The target is cystatin-B.

Target sequence: MMMCGGLSDPVAADEKVQTICDGVKNHVEAKLGKNYGVFTAKSYTTQVVAGTNYFIKVHVGGDEHIHLRVYQRLPCNGGETELSDVQEGKSHHDPIEHF

Starting antibody Fv, with heavy (HC) and light (LC) variable domains each numbered sequentially: VH: DVQLQESGPSLVKPSQTLSLTCSVTGDSIKHNEGSWIRKFPGNRLEYMGYVDDREDTYYNPSLKSRISITRDTSKNQYYLDLNSVTTEDTATYYCANTGTEYWGQGTLVTVSA VL: DIVLTQSPATLSVTPGNSVSLSCRASQSIDDNLHWYQQKSHESPRLLIKYAKESASGIPSRFSGSGSGTDFTLSINSVETEDFGMYFCQQNYDLPLTFGGGTKLEIK

Co-folded model of the target and the binder:
């Protein structure tokens, strides 16, 4: 097994991760110039930083998915979230990769 | 494969500045957070601080502003400077990439007259 | 600073048996607890993140449990390669802090 700086295998999204996605939805839409009627987290993985980096696959309608990178600050400070980046043009099959 | 390697002097005299380099191969540090951690004799670990992908830094207050953490993305390296060292700074120094997920092998630095 | 207390300091086990290692936090940290393994002359290796989530490439015999202040790393059917030091780390508040470690050794 290869140990590298890649992401851990994704797990199914839950209500916590959906809440994170909902909290950055407006920033995602502003960045991409879009409005999403469907914005459903499907799977995610994390990186251990001072705080948490989330990498999330989000279904946005049809077979279209996007991947989000979201930084969540340490819990002691309320766990504020910030959108770091977005990848468009994903399908449900596309693996979540570091970006 | 991501690998980290610490380098620098193994012996530093009291009152001098300890300067270490962390060379990262197999991934770019541009979008990552780099951290420094040290292990004292007796296995106590101390988190020293980080530099993140926005160049923001955090330094453990225990180091009383003696610490500086920087990076150079063109060389894919992190750096640690610890000023005004004493024998209490004798430790094995580790760098870690993506926060604290992947660590280097560590380098022992002895502070002695 | 958040103090993590690991126990026991040393745990002797015959290969094939199962063990549990304890980490207790001085305040609630929810699930913000990570486990590392460090064998002699090796880099620390992340085993479990966020109390229960296995890191990439970690054998299934390692599992984590707990939340709040009490956390456990379990190793089912210890193998000879598992002997070494185990550290917990909290990721709740800065500075990040580590436990004092548990040495797992052959009985």
């Amino acid at each position: 097994m290869m140990m590298c700086g890649g992401l851990s295998d994704p797990v199914a999204a839950d209500e916590k991760v959906q809440t994170i996605c909902d909290g950055v939805k407006n920033h995602v839409e502003a960045k991409l110039g879009k409005n999403y009627g469907v914005f459903t987290a499907k799977s995610y993985t994390t990186q251990v930083v001072a705080g948490t980096n989330y990498f999330i696959k989000v279904h946005v309608g049809g077979d279209e998915h996007i991947h989000l990178r979201v930084y969540q600050r340490l819990p002691c400070n309320g766990g504020e979230t910030e959108l770091s980046d977005v990848q468009e043009g994903k399908s449900h099959h596309d693996p979540i990769e570091h970006f | 494969d991501v690998q980290l390697q610490e380098s620098g002097p193994s012996l530093v005299k009291p009152s001098q500045t300890l300067s270490l380099t962390c060379s990262v191969t197999g991934d770019s540090i541009k979008h990552n957070e780099g951290s420094w951690i040290r292990k004292f004799p007796g296995n106590r670990l101390e988190y020293m601080g980080y530099v993140d992908d926005r160049e923001d830094t955090y330094y453990n207050p225990s180091l009383k502003s003696r610490i500086s953490i920087t990076r150079d993305t063109s060389k894919n390296q992190y750096y640690l400077d610890l000023n005004s060292v004493t024998t209490e700074d004798t430790a094995t120094y580790y760098c870690a990439n993506t926060g604290t997920e992947y660590w280097g092998q560590g380098t022992l630095v002895t502070v002695s007259a | 600073d958040i103090v993590l207390t690991q126990s026991p300091a040393t745990l002797s086990v015959t290969p094939g048996n199962s063990v549990s290692l304890s980490c207790r936090a001085s305040q609630s940290i929810d699930d913000n607890l990570h486990w590392y393994q460090q064998k002699s002359h090796e880099s620390p290796r992340l085993l479990i993140k966020y109390a229960k989530e296995s890191a990439s490439g970690i054998p299934s015999r390692f599992s984590g449990s707990g939340s709040g202040t009490d956390f456990t790393l379990s190793i089912n059917s210890v193998e000879t390669e598992d002997f070494g030091m185990y550290f917990c780390q909290q990721n709740y508040d800065l500075p990040l802090t580590f436990g004092g470690g548990t040495k797992l050794e052959i009985k």

All structures and binding effects here are computational predictions, not experimental measurements.

HC p.Thr98Asn changes a CDR-H3 residue that packs against target Gln47. Affinity is expected to stay about the same. Asparagine keeps that contact, suggesting that either small polar side chain fits.

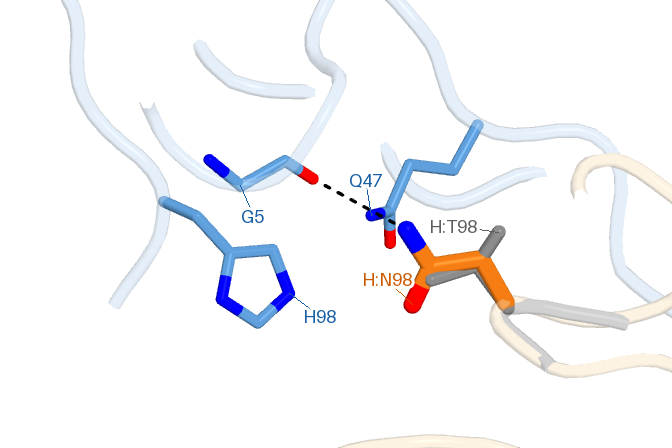
HC p.Thr98Asn near target Gly5, Gln47 and His98, with old side chains gray, new ones orange and target residues blue. These views use one predicted model apiece and draw its polar contacts as dashes; the text goes by what most predictions agree on, which may be fewer bonds.

HC p.Thr98Asn + LC p.Tyr92Gln + LC p.Asp93Asn adds two CDR-L3 changes to that mutation. LC Tyr92 rests on target Pro75 and forms a backbone hydrogen bond with Cys76, against which LC Asp93 packs. The variant is expected to reduce affinity. The backbone bond disappears and LC Asn93 only grazes the target, although CDR-L2 gains hydrogen bonds to target Tyr44 and Gln47. A looser hold on the Leu74–Cys76 loop may be the cost.

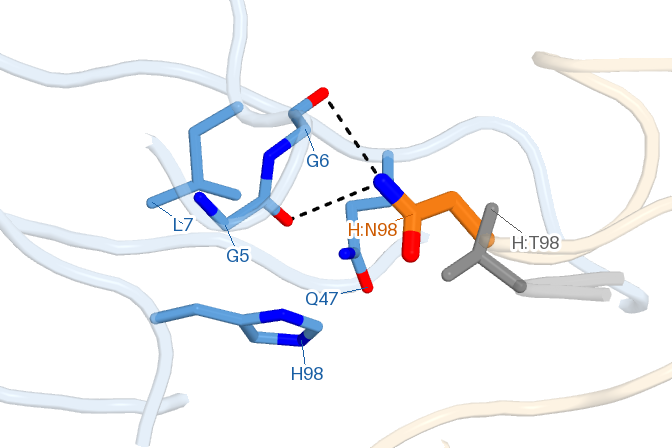
HC p.Thr98Asn with target Gly5, Gly6, Leu7, Gln47 and His98.

In HC p.Asn32Ser + HC p.Glu33Ala + LC p.Ala55Ser, CDR-H1 is the main site of change. HC Asn32 hydrogen-bonds to target His98, while HC Glu33 packs on Val49 and bonds to the Ala50 backbone; LC Ala55 brushes target Ser8. The combination is expected to reduce affinity and yields no reliable pose. Alanine cannot make glutamate's hydrogen bond, one plausible cause.

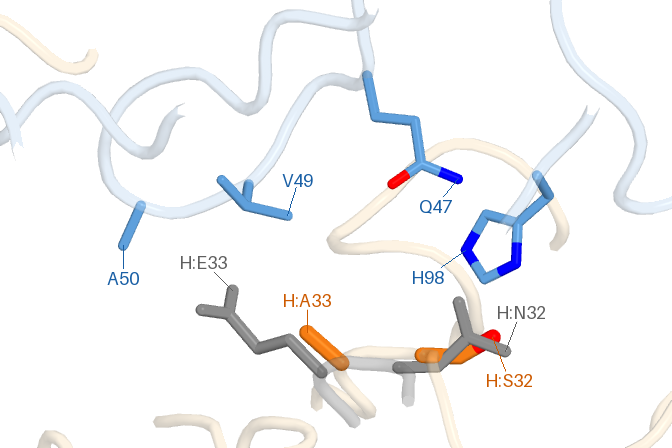
HC p.Asn32Ser + HC p.Glu33Ala laid onto the parent's pose, with target Gln47, Val49, Ala50 and His98.

LC p.Leu96Phe enlarges a CDR-L3 residue with no consistent target contact. Little change in affinity is expected. The ring reaches target Val49, Ala50 and Leu74, and LC Asn91 now packs on Val48, but LC Tyr92 loses its backbone bond to Cys76. These effects may cancel.

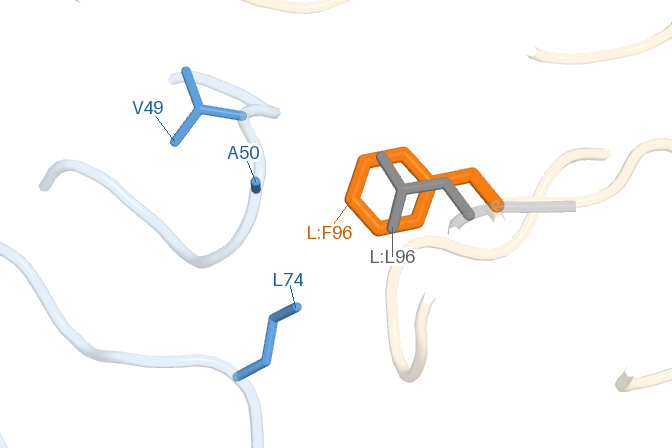
LC p.Leu96Phe with target Val49, Ala50 and Leu74.

LC p.Asp31Trp replaces a CDR-L1 residue that just reaches target Lys16. Predicted affinity is essentially unchanged. Tryptophan finds no stable partner, so the position appears peripheral.

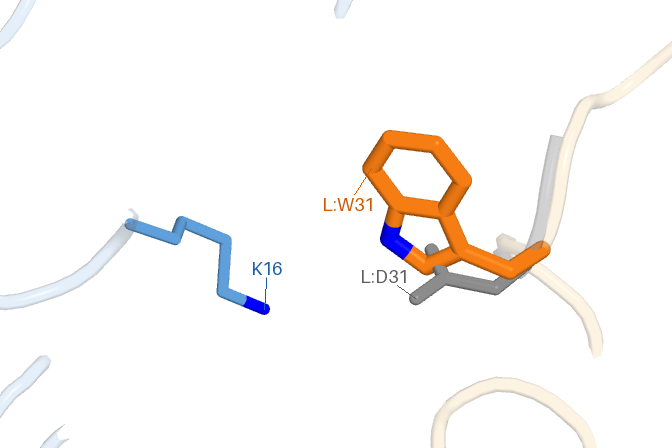
LC p.Asp31Trp with target Lys16.

HC p.Tyr50Ala + HC p.Gly99Lys + LC p.Tyr50Asn alters three loops. HC Tyr50 packs on target Ala50, HC Gly99 lightly touches Val48 and Val49, and LC Tyr50 lies against Thr46 and Thr52, hydrogen-bonding to the latter. This is expected to reduce affinity sharply, and the complex cannot be modelled with confidence. Removing two rings and putting a long, charged side chain beside the target's valines could each contribute.

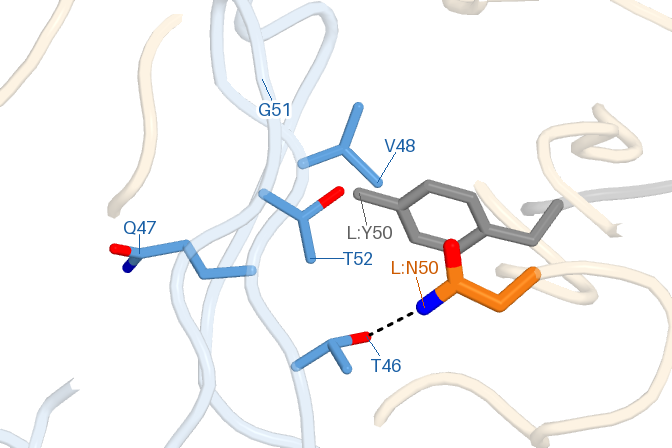
LC p.Tyr50Asn with target Thr46, Gln47, Val48, Gly51 and Thr52.

HC p.Glu101Leu + LC p.Lys49Gln + LC p.Tyr50Asn pairs the same LC Tyr50 substitution with two others. HC Glu101 in CDR-H3 packs on target Gln47 and Val48 and bonds to the Val48 backbone. Framework residue LC Lys49 hydrogen-bonds to target Ser8 and Thr46 and packs on Val48. A large reduction in affinity is expected. With no dependable pose, the cause is uncertain, but all three original residues hold the same target strand, and leucine's side chain cannot hydrogen-bond.

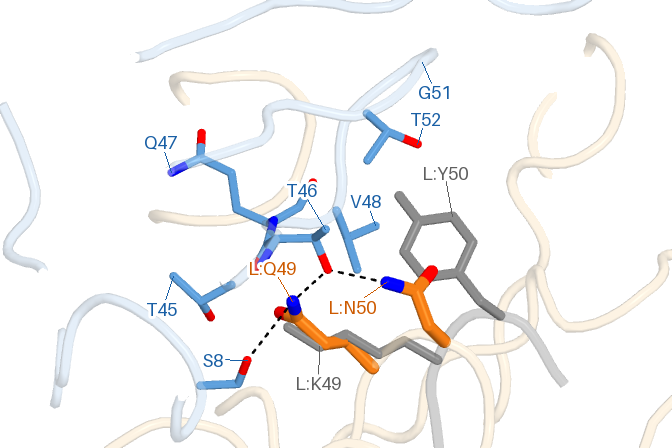
LC p.Lys49Gln + LC p.Tyr50Asn with target Ser8, Thr45 to Val48, Gly51 and Thr52.

HC p.Arg54Tyr + LC p.Tyr50Arg + LC p.Leu94Phe also changes the ring over target Thr46 and Thr52. HC Arg54 in CDR-H2 forms a salt bridge with target Glu82 but sits near the like-charged Arg73; LC Leu94 in CDR-L3 packs on target Leu74. The variant is expected to reduce affinity. Its placement is uncertain, and lost charge pairing, lost aromatic packing or crowding could be responsible.

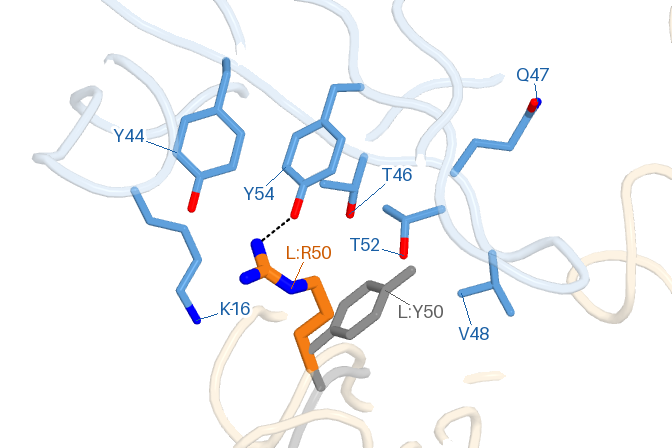
LC p.Tyr50Arg with target Lys16, Tyr44, Thr46 to Val48, Thr52 and Tyr54.

HC p.Glu33Ile tests on its own the residue that contacts target Val49 and the Ala50 backbone. It is expected to reduce affinity. Isoleucine still packs on Val49 but cannot form the hydrogen bond; HC Glu101 also loses its Val48 packing, and LC Tyr92 its Cys76 bond. Although this target loop has nonpolar side chains, its backbone seems to need a polar partner.

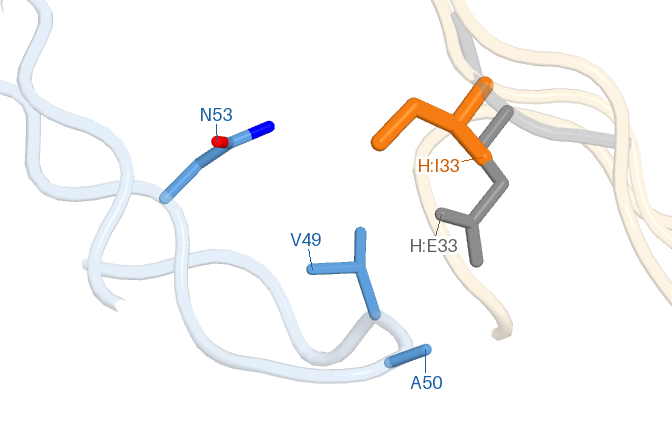
HC p.Glu33Ile with target Val49, Ala50 and Asn53.

HC p.Asp53Glu + LC p.Asp31Lys + LC p.Ser56Gly lengthens the CDR-H2 acid paired with target Arg69. LC Asp31 grazes target Lys16, and LC Ser56 in CDR-L2 grazes Met3 and Ser8. Affinity is expected to hold roughly steady. The salt bridge survives and LC Lys31 makes no lasting contact. A new backbone bond from LC Gly56 to target Ser8 may offset the one lost between HC His31 and Arg69.

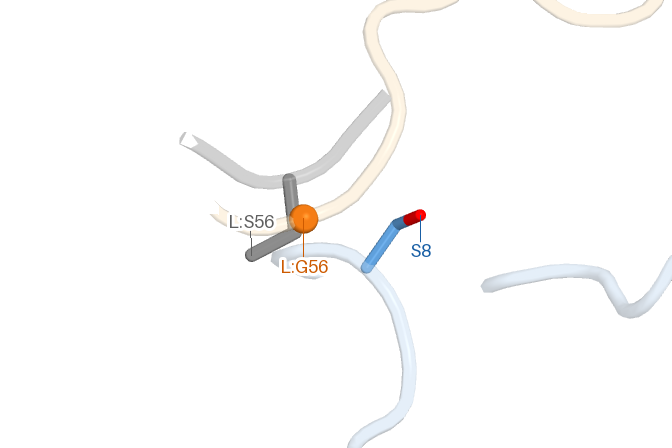
LC p.Ser56Gly with target Ser8.

LC p.Asp93Glu extends the side chain resting on target Cys76. No appreciable effect on affinity is expected. Glutamate preserves both charge and contact, so the extra length is apparently tolerated.

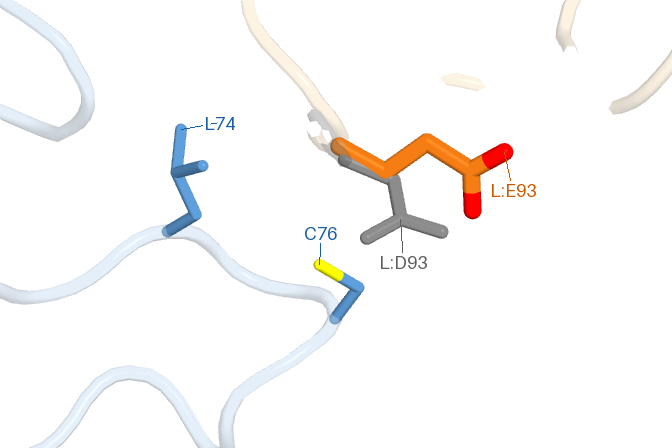
LC p.Asp93Glu with target Leu74 and Cys76.

LC p.Asn32Ile + LC p.Tyr92Leu + LC p.Leu94Thr reworks the surface facing the target's Leu74–Cys76 loop. LC Asn32 skims Pro75, LC Tyr92 engages Pro75 and Cys76, and LC Leu94 meets Leu74. Together the mutations are expected to reduce affinity. No trustworthy pose emerges, but smaller side chains at LC 92 and 94 may cover the loop less well.

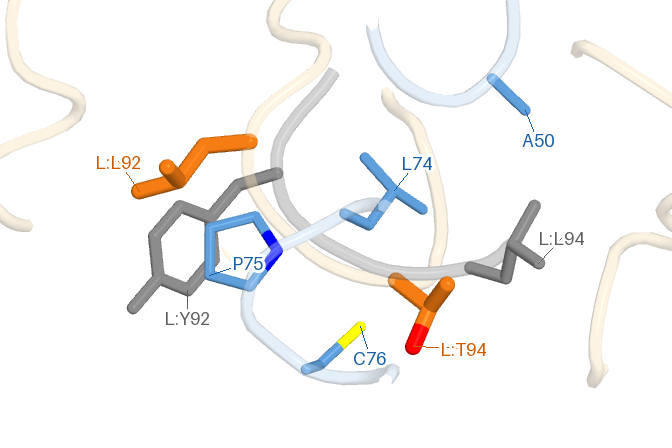
LC p.Tyr92Leu + LC p.Leu94Thr with target Ala50, Leu74, Pro75 and Cys76.

HC p.Thr98Asn + LC p.Tyr50Trp + LC p.Leu96Phe combines two earlier mutations with a larger CDR-L2 ring. In the parent, HC Thr98 touches target Gln47, LC Tyr50 contacts Thr46 and Thr52, and LC Leu96 has no regular partner. The variant is expected to enhance affinity and becomes the parent.

LC Trp50 hydrogen-bonds to target Thr46 and packs on Val48 and Thr52, while LC Phe96 again reaches Val49, Ala50 and Leu74. HC Asn98 bonds to target Gln47 and the Gly6 backbone, HC Asn32 bonds to Gln47, and HC Asp27 meets Gly5. The LC Tyr92 bond to Cys76 is lost. Tryptophan's broad ring and NH donor plausibly suit this partly polar strand, but it is untested alone, so the gain belongs to the combination.

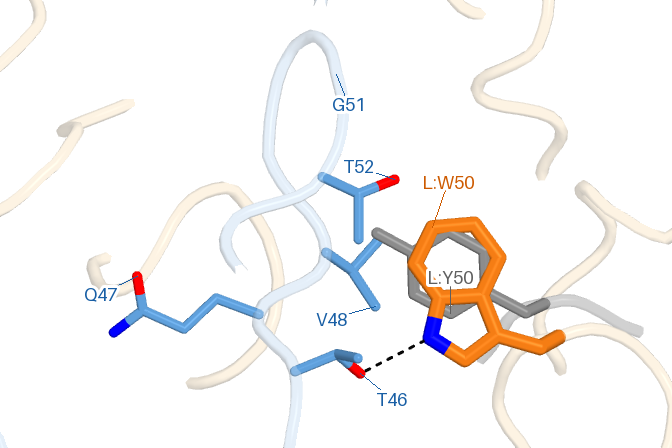
LC p.Tyr50Trp with target Thr46, Gln47, Val48, Gly51 and Thr52.

HC p.Glu33Gln + HC p.Glu101Leu + LC p.Phe96Tyr replaces the glutamates bonded to the target's Ala50 and Val48 backbone, and adds a hydroxyl to the ring against Val49, Ala50 and Leu74. It is expected to reduce affinity greatly, with no convincing pose. Weaker backbone recognition or a hydroxyl in a nonpolar site might explain this.

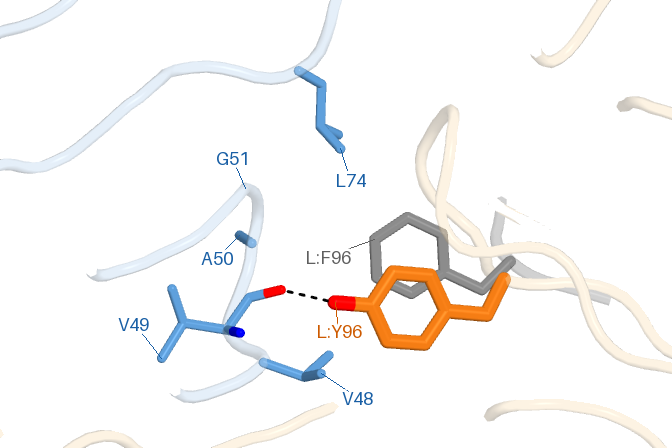
LC p.Phe96Tyr with target Val48 to Gly51 and Leu74.

HC p.Asn32Leu + HC p.Asn98Tyr + HC p.Glu101Thr changes three residues around target Gln47. Both asparagines hydrogen-bond to it, HC Asn98 also bonds to Gly6, and HC Glu101 holds the Val48 backbone. Affinity is expected to fall steeply. The binding mode is unresolved, though tyrosine may crowd the site and threonine may be too short to replace glutamate.

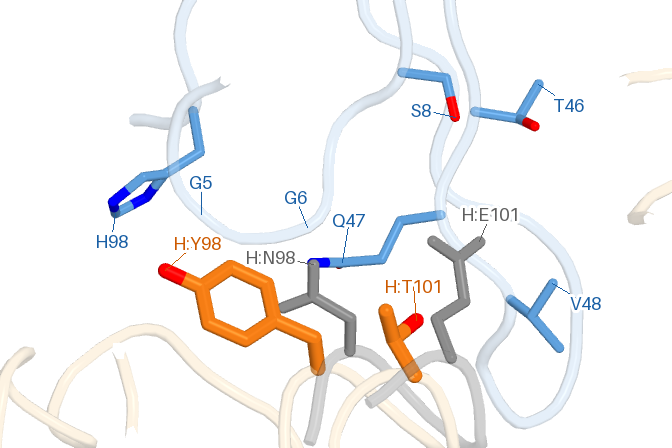
HC p.Asn98Tyr + HC p.Glu101Thr with target Gly5, Gly6, Ser8, Thr46 to Val48 and His98.

HC p.Asn32Ser, now alone, shortens the CDR-H1 residue bonded to target Gln47. It is expected to enhance affinity and is carried forward. Serine gives up that bond and only brushes target His98, so the contacts do not explain the gain. The earlier loss with this mutation may reflect its companions or the different parent.

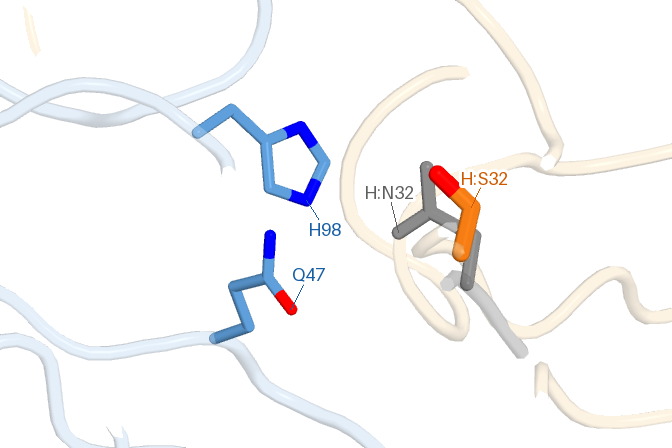
HC p.Asn32Ser with target Gln47 and His98.

HC p.Asp52Asn + HC p.Arg54Lys + HC p.Glu55Asp makes three conservative CDR-H2 changes. HC Arg54 pairs with target Glu82, while the other two lack persistent contacts. This variant is expected to enhance affinity and replaces the parent. HC Lys54 scarcely reaches Glu82, and HC Asn52 and Asp55 make no steady contact. The reason is unclear, but the salt bridge appears dispensable in this setting.

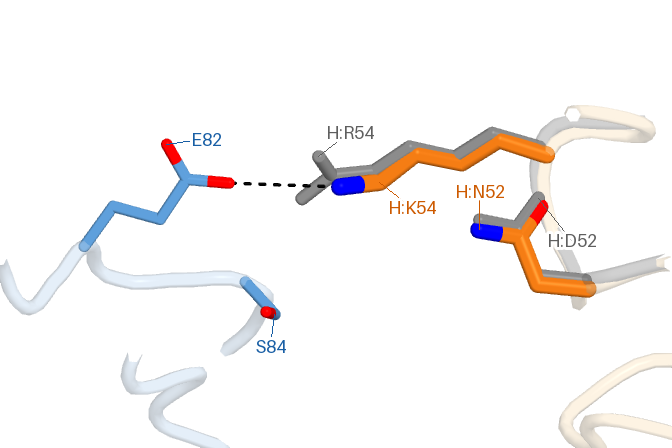
HC p.Arg54Lys + HC p.Asp52Asn with target Glu82 and Ser84.

The best design carries HC p.Asn32Ser + HC p.Asp52Asn + HC p.Arg54Lys + HC p.Glu55Asp + HC p.Thr98Asn + LC p.Tyr50Trp + LC p.Leu96Phe. Its interface is confidently modelled, and it is expected to have much higher affinity than the starting Fv.

Final sequences: VH: DVQLQESGPSLVKPSQTLSLTCSVTGDSIKHSEGSWIRKFPGNRLEYMGYVNDKDDTYYNPSLKSRISITRDTSKNQYYLDLNSVTTEDTATYYCANNGTEYWGQGTLVTVSA VL: DIVLTQSPATLSVTPGNSVSLSCRASQSIDDNLHWYQQKSHESPRLLIKWAKESASGIPSRFSGSGSGTDFTLSINSVETEDFGMYFCQQNYDLPFTFGGGTKLEIK

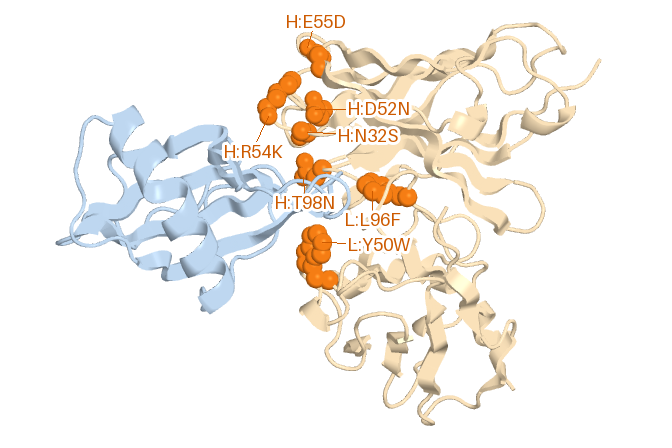
The final complex, with the target pale blue, the binder pale orange and side chains that differ from the start as orange spheres.

The predictions favor a binder that grips target Thr46–Thr52 through both backbone hydrogen bonds and packing. Glutamates at HC 33 and 101, together with HC Thr100, LC Lys49 and LC Asn91, supply the backbone bonds. Aromatic rings supply much of the packing: LC Trp50 on target Val48 and Thr52, HC Tyr50 on Ala50, and LC Phe96 against Val49, Ala50 and Leu74.

Around this core, the models favor a small polar residue at HC 98 near target Gly6 and Gln47, serine at HC 32, and an acid at HC 53 facing Arg69. LC Tyr92 and Leu94 cover the target's Leu74–Cys76 loop, with either acid tolerated at LC 93. LC 31 offers little leverage.

The clearest thing to avoid is a nonpolar replacement for HC Glu33. Replacing HC Glu101 or LC Tyr92, or removing the aromatic ring at LC 50, also accompanies lower predicted affinity every time, though only in combinations. Added contacts alone do not ensure a predicted gain, and some peripheral polar bonds can be given up.